The starting design is a 67-residue minibinder set against an acyl-CoA thioesterase from Actinomycetota. Both the structures and the binding changes described here come from computer prediction, not experiment.

Target: MDSPFRHRFRVRYAECDPQGVVFNAHYLAYADVVMTELWRQGVPGGYPAMIDAGADMVVAEANLRFRSSARFDDELDAQLAVTRLGTTGMTTLIRLLSDGELVCEIDLRHVFVAADGSGKVPIPDPVRNGLEPHLAEPATDAVSS

Starting binder: GPTGLEEIKLRERRDEKGNLVFTLSVNGETHEATLDPKKDRTVTLTVRDKYDLPVVVTMTFEEPALQ

Predicted complex (target, then binder):
Amino acid sequence: MDSPFRHRFRVRYAECDPQGVVFNAHYLAYADVVMTELWRQGVPGGYPAMIDAGADMVVAEANLRFRSSARFDDELDAQLAVTRLGTTGMTTLIRLLSDGELVCEIDLRHVFVAADGSGKVPIPDPVRNGLEPHLAEPATDAVSS
Amino acid sequence: GPTGLEEIKLRERRDEKGNLVFTLSVNGETHEATLDPKKDRTVTLTVRDKYDLPVVVTMTFEEPALQ
């Protein structure tokens, strides 16, 4: 079973301040990139097809923890685990590494919604099928509150 | 996108006192938060997604990231 979904990408100049350091909140955009690629690889037709079928996903909470800074031209190795997969919601953990060292962790709480804004919907079956291979066993036992 | 956070624009600066000031524009709305690195390592903002739903964003800086 493959736990984390992996995606590798390079930091671009536009993502950085004048000293070449990635803006902290830009990691939210990196989360979008990683998620889009997860959909591209695991869900027929990708994220746009889910939208076209009437479902979307939003984030209710994003917790970013910075260990260090990424810089222009760094290659980031993103490792995404689905940490909980419910009926209308899920949680994910994205670990971004540079040269084997952890730069940032991103915990996301996702909610699936109707694309017309009418409320929560169950995770569509094709989407659930694409997410399940990345479902990790929770690290929420004795070591987490 | 899959987060519901679109048109993300971020500005970060230091103010006269050395605080980190974050200006985050999401879906056409601008939010500002300030972090005093001598006292705090966590900053929280609430923004709105494309469906006008609240998104709580928390950024935590471990010691190496603040140095």

The binder's fifth strand extends the target's sheet, with Val56, Thr58, Thr60 and the following Glu62 forming backbone hydrogen bonds along target Ala60 to Phe66. Binder Met59 and Phe61 lie against target Phe66, while Glu12 hydrogen-bonds to target Asn24. The binder's N-terminal loop follows the target helix bearing Leu28 and Asp32, and binder Tyr51 rests against target Val58 and Val113 while hydrogen-bonding to target Asp56.

## Mutant 1: V56P and T58I

The predicted binding call for V56P with T58I is no real change. Both sit in the binder's pairing strand. Proline has no backbone NH to donate, and Pro56 loses the hydrogen bond to target Ala60 while keeping the one to Ala62. Ile58 preserves its backbone bonds, and both new side chains touch target Glu61. The added contact may offset the missing bond. The starting design stays.

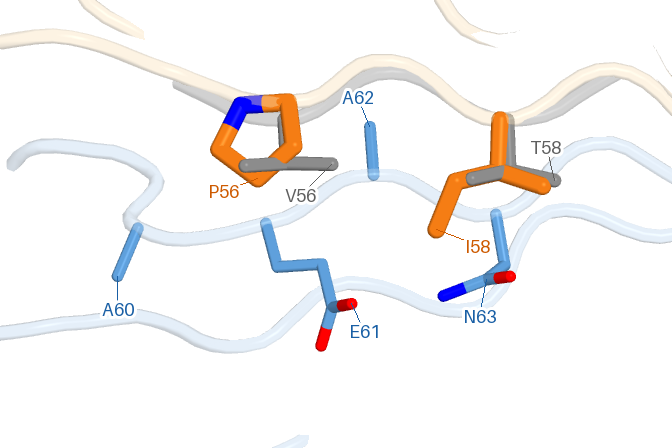
V56P and T58I beside target Ala60 to Asn63, with old side chains gray, new ones orange and target residues blue. In every panel, a dashed line is a polar contact in that particular model; the text follows the consensus of the predictions, so the two can differ.

## Mutant 2: D49N, K50S and P64T

With D49N, K50S and P64T, the binder is expected to bind more strongly. Asp49, in the fourth strand, only grazes target Val58; Asn49 settles against it and hydrogen-bonds to the backbone of target Val59. An amide can donate that bond where a carboxylate cannot. In the binder's loops, Ser50 gives up lysine's links to target Tyr47 and Asp56, while Thr64 gains a hydrogen bond to the backbone of target Arg67. No single swap can take the credit, and all three carry forward.

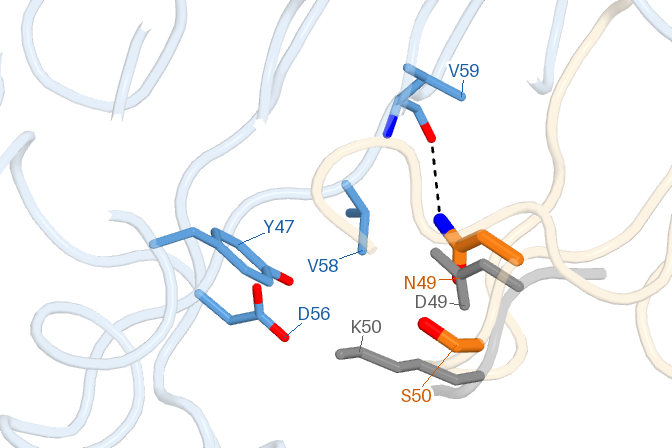
D49N and K50S with target Tyr47, Asp56, Val58 and Val59.

## Mutant 3: E6D

The E6D mutant is modelled to engage the target about as strongly as the best design so far. Binder Glu6, in the N-terminal loop, lies near the like charge of target Asp32. Aspartate is shorter but still negative and still close, so any repulsion probably remains. The swap is dropped.

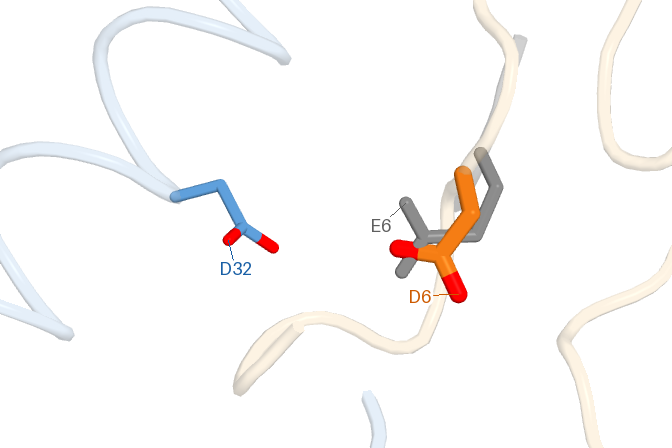
E6D with target Asp32.

## Mutant 4: P54E

P54E leaves predicted affinity about where it was. This position in the binder's fifth strand only brushes target Ala60, as either proline or glutamate, so the new charge has no evident partner. Pro54 stays.

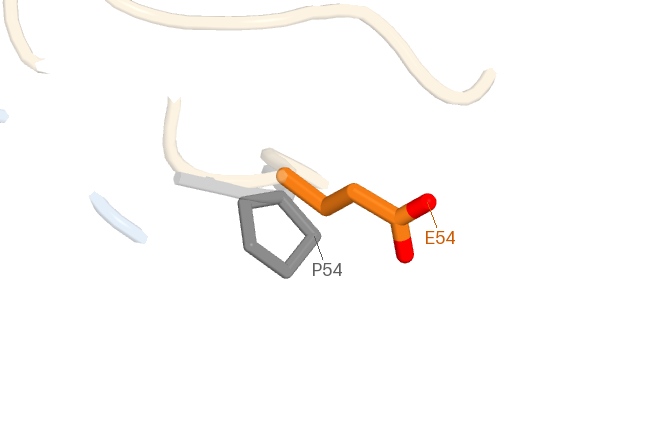
P54E, with no target residue close enough to be drawn.

## Mutant 5: T60Y and E62K

For T60Y with E62K, the computed call is essentially no change. Binder Tyr60 keeps the backbone pairing and lays its ring against target Asn63 and Arg65. Binder Lys62 still touches target Arg67, but the charge reversal removes the salt bridge, and the backbone bond to target Phe66 also goes. Gains and losses may cancel here. Neither swap is kept.

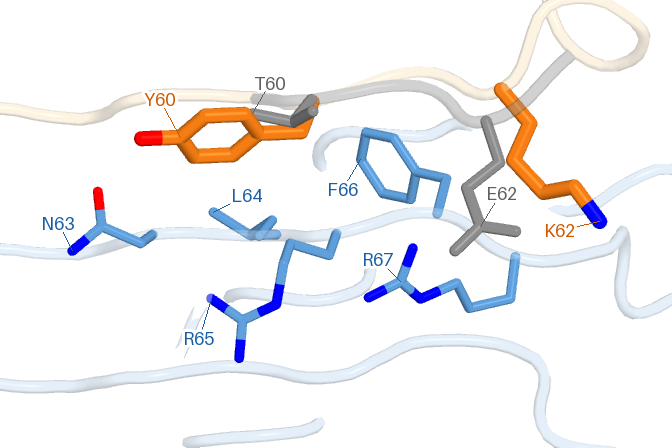
T60Y and E62K along target Asn63 to Arg67.

## Mutant 6: Y51H and M59R

Given Y51H and M59R, the binder is predicted to bind far less strongly. In its loop, the smaller His51 keeps the hydrogen bond to target Asp56 but loses tyrosine's contact with target Gly117 and its bond to the Ala115 backbone. In the pairing strand, Arg59 touches target Phe66 but loses methionine's contact with Leu64. A shortened ring and a charge on a nonpolar patch are both plausible causes, and this mutant cannot separate them. Both are discarded.

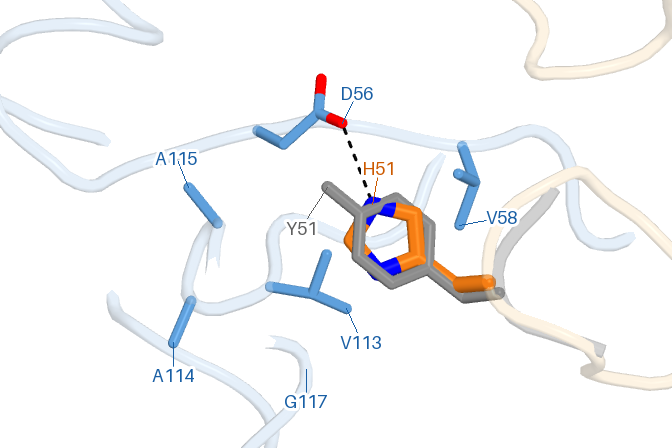
Y51H among target Asp56, Val58, Val113, Ala114, Ala115 and Gly117.

## Mutant 7: V57A and F61D

The mutant carrying V57A and F61D engages the target less strongly in the model than the best design so far. Both swaps shrink side chains in the pairing strand. Binder Ala57 loses valine's light touches on target Leu28 and Leu64. Binder Phe61 lies against target Asn24 and Phe66, whereas Asp61 hardly reaches Phe66. Losing hydrophobic cover is a likely explanation, though the N-terminal loop also shifts. Neither swap carries forward.

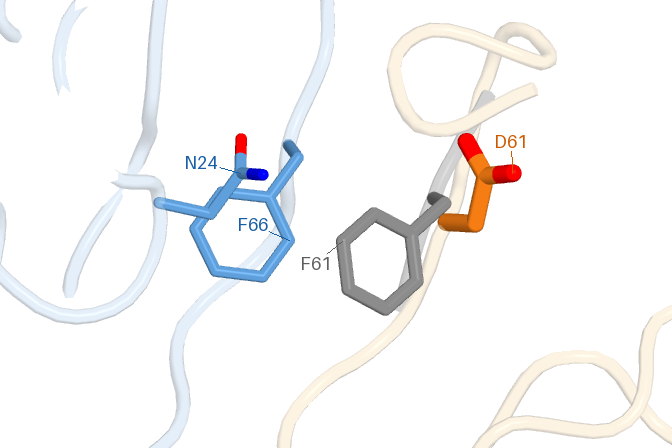
F61D with target Asn24 and Phe66.

## Mutant 8: A65R

A65R keeps computed affinity roughly level. In the binder's tail, Ala65 touches target Phe66; arginine keeps that contact and adds hydrogen bonds to target Asn24, Ser69 and the Ser68 backbone. Meanwhile binder Thr64 loses its bond to target Arg67. Exposed hydrogen bonds compete with water, which may be why the new ones bring no net benefit. Ala65 stays.

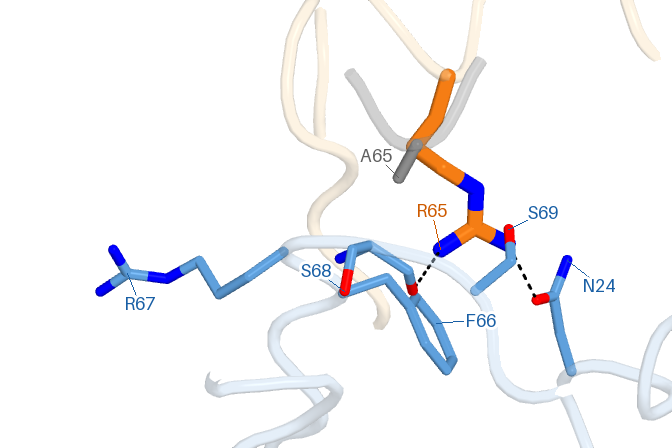
A65R with target Asn24 and Phe66 to Ser69.

## Mutant 9: V47A and T64A

The predicted call for V47A with T64A is a gain. Binder position 47, in the fourth strand, has no steady target contact before or after, and Ala64 gives up threonine's bond to target Arg67. Elsewhere, binder Thr3 trades some contact with target Asp32 for Met35 and a hydrogen bond to His110, while binder Leu5 reaches target Ala31. A similar shift accompanies the loss in mutant 7, so the contacts do not settle the cause. Both swaps join the best design so far.

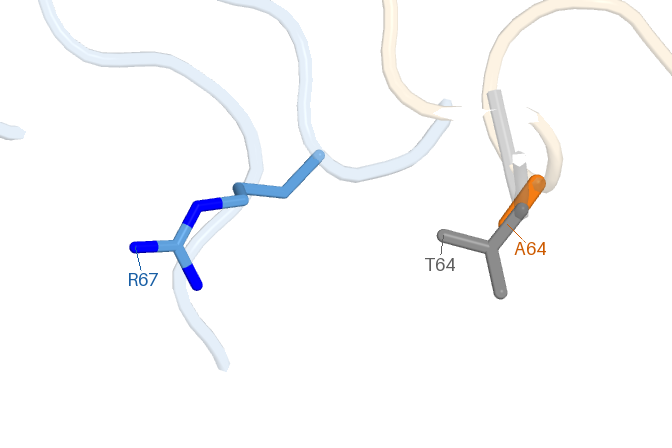
T64A with target Arg67.

## Mutant 10: N49D and V56T

With N49D and V56T, the binder is expected to bind about as strongly. By now binder Asn49 only skims target Val58 and Val59, so restoring aspartate gives up little, and the amide seems inessential in this setting. Binder Thr56, β-branched like valine, keeps the backbone bonds to target Ala60 and Ala62. Neither swap is adopted.

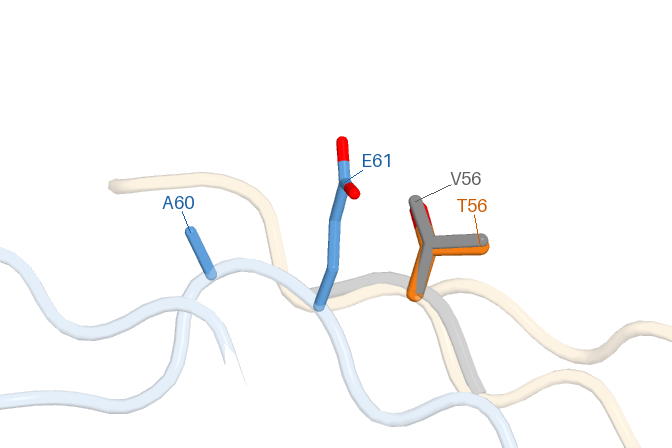
V56T with target Ala60 and Glu61.

## Mutant 11: T3F and A65M

The mutant with T3F and A65M is computed to hold the target about as strongly as the best design so far. Binder Phe3 loses the hydrogen bonds to target Asp32 and His110 and makes only glancing contacts nearby. At the binder's other end, Met65 adds target Arg67 to alanine's contacts with Phe66 and Ser68. Either the effects balance or both positions are forgiving. Both swaps are dropped.

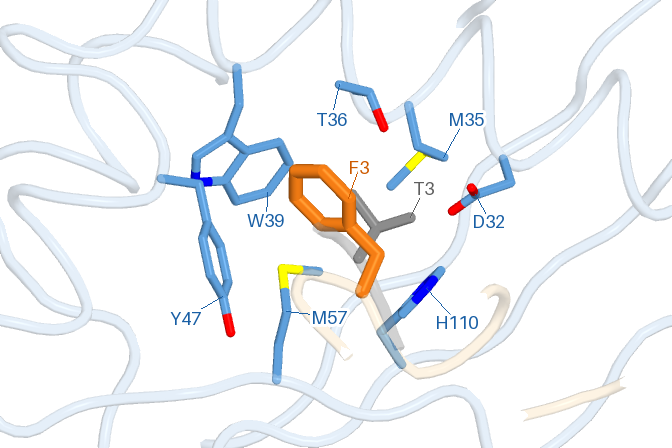
T3F among target Asp32, Met35, Thr36, Trp39, Tyr47, Met57 and His110.

## Mutant 12: I8E, L10E and V55S

Together, I8E, L10E and V55S lower predicted affinity. Binder Ile8, in the N-terminal loop, and Leu10, in the first strand, cover target Ala25, Leu28 and Val59 between them. As glutamates, neither keeps a steady contact, consistent with charged groups preferring water to this greasy surface. In the fifth strand, binder Ser55 gains a hydrogen bond to the target Val59 backbone, but the combination still loses and is discarded.

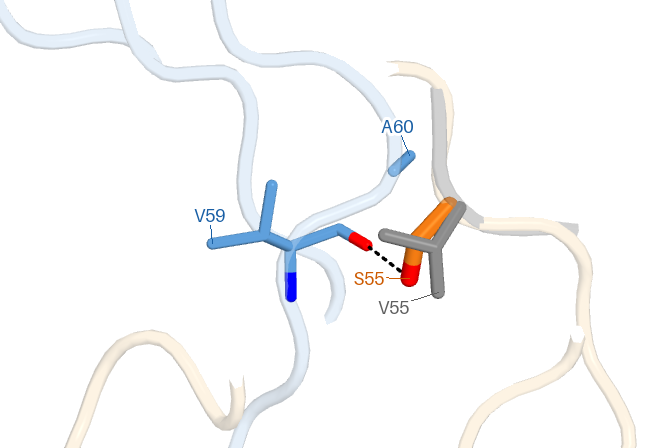
V55S with target Val59 and Ala60.

## Mutant 13: P2I, V56T and E62D

The modelled call for P2I, V56T and E62D is little or no change. Binder Ile2 leaves proline's contact with target Tyr47 for faint ones around target Ala31 and His110. Binder Thr56 again preserves the strand pairing, and Asp62, shorter but still acidic, keeps the salt bridge to target Arg67. These retained interactions may explain the tolerance. The best design so far is unchanged.

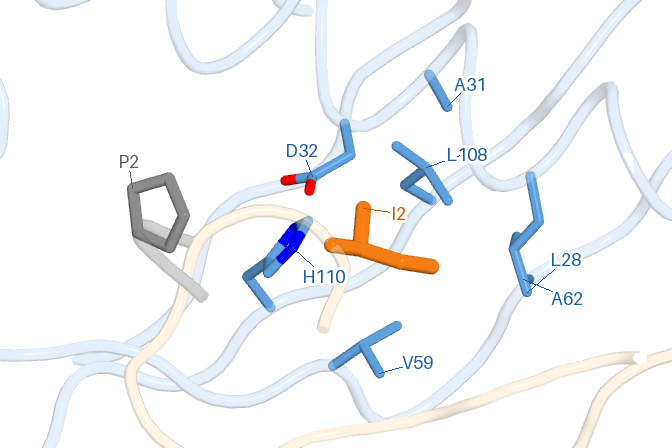
P2I, with the old binder laid onto the new pose, among target Leu28, Ala31, Asp32, Val59, Ala62, Leu108 and His110.

## Mutant 14: H31S

With H31S, the binder is predicted to bind more strongly. Position 31 lies in the binder's third strand, and neither histidine nor serine has steady contact with the target. The differences appear at the N-terminus, where binder Gly1 gains hydrogen bonds to target Asp56 and the Met57 backbone, and binder Thr3 rests against target Asp32. The effect is presumably indirect, and the contacts do not show how it travels. H31S carries forward.

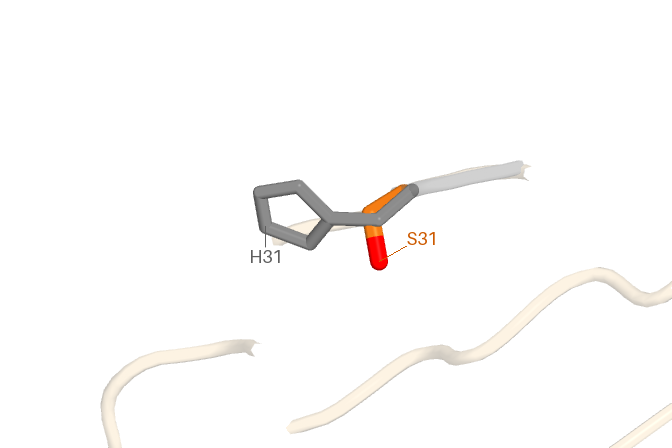
H31S, with no target residue near enough to be drawn.

## Mutant 15: E12I, F61M and E62K

The mutant combining E12I, F61M and E62K engages the target far less strongly in the model than the best design so far. Binder Glu12, in the first strand, hydrogen-bonds to target Asn24 and the backbone of Asn24 and Ala25; isoleucine's side chain cannot. Binder Met61 loses contact with target Asn24, Lys62 loses the salt bridge to target Arg67, and the new Gly1 bonds vanish. Since E62K is tolerated in mutant 5, the disruption around Asn24 is the likelier cause, though unproven. None of the swaps is kept.

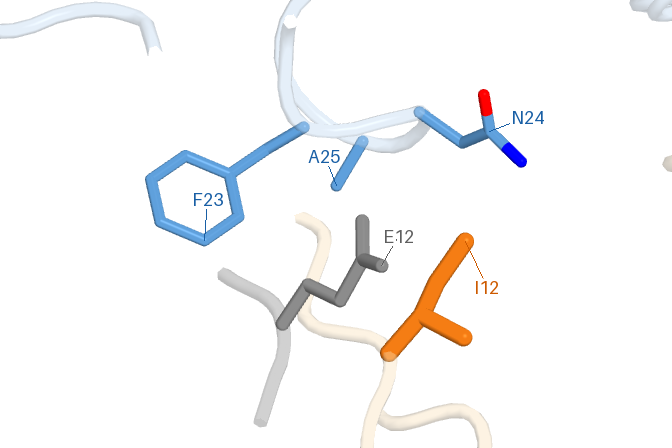
E12I with target Phe23, Asn24 and Ala25.

## Mutant 16: L5I and E12H

L5I with E12H reduces expected affinity. In the N-terminal loop, binder Ile5 picks up target Leu28 but loses leucine's contacts with Val59 and Leu108. Binder His12 keeps the hydrogen bond to the target Ala25 backbone but loses those to Asn24, and the Gly1 bonds again disappear. This fits a preference for glutamate at position 12, although neither replacement there is tested alone. Both swaps are dropped.

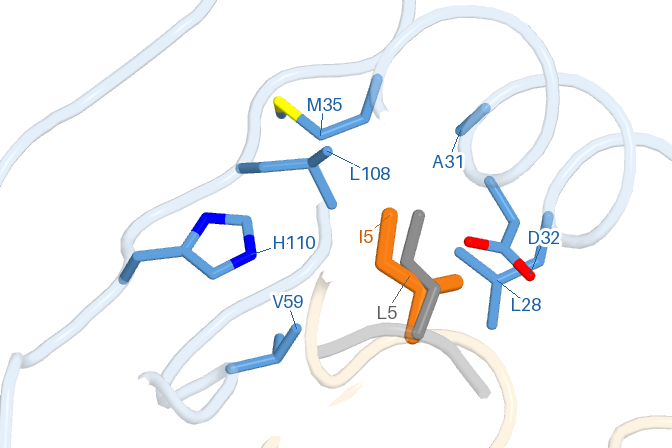
L5I among target Leu28, Ala31, Asp32, Met35, Val59, Leu108 and His110.

## Mutant 17: P54F and V56I

The computed call for P54F with V56I is a loss. Binder Phe54 only brushes target Ala60, as proline does, while binder Ile56 keeps its backbone bonds and adds contact with target Glu61. These local contacts do not explain the result, and both positions accept other swaps earlier. The Gly1 bonds are lost once more, which may contribute. Neither swap is retained.

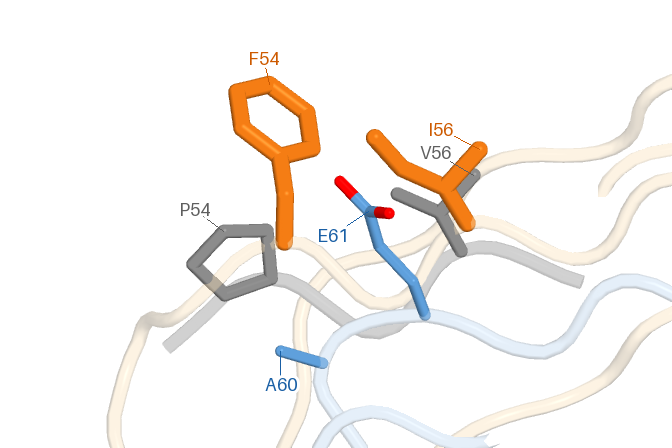
V56I and P54F with target Ala60 and Glu61.

## The resulting design

The best design overall is mutant 14, which differs from the start by H31S, V47A, D49N, K50S and P64A. Its predicted binding is far better than the starting design's, and its modelled interface is confident.

Final binder: GPTGLEEIKLRERRDEKGNLVFTLSVNGETSEATLDPKKDRTVTLTARNSYDLPVVVTMTFEEAALQ

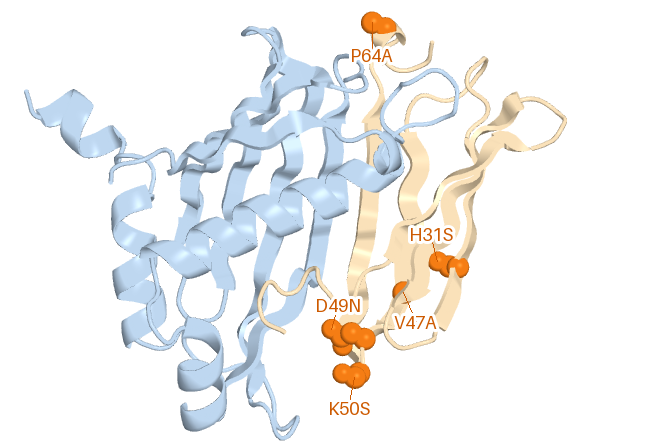
The whole final complex, with the target pale blue, the binder pale orange and side chains that differ from the start as orange spheres.

## What this target wants

The predictions favor a binder strand paired along target Ala60 to Phe66. Because that pairing uses the backbone, binder positions 56, 58 and 60 can accept some variety. They also favor hydrophobic side chains at binder Met59 and Phe61, against target Leu64 and Phe66, and at Leu5, Ile8 and Leu10, over the surface around target Leu28 and Val59. Binder Glu12 supplies hydrogen-bond acceptors for target Asn24 and Ala25, while Tyr51 combines a ring against target Val58 and Val113 with a hydrogen bond to Asp56. These preferences are inferred from combined swaps.

The predictions argue against putting charges on those nonpolar patches, shortening Tyr51 or giving up Glu12's hydrogen bonds. Extra contacts from the binder's tail bring no clear benefit, and the salt bridges to target Asp56 and Arg67 appear dispensable. Small residues away from the interface, serine at binder position 31 and possibly alanine at 47, are favored, perhaps because they let the N-terminal loop settle against the target.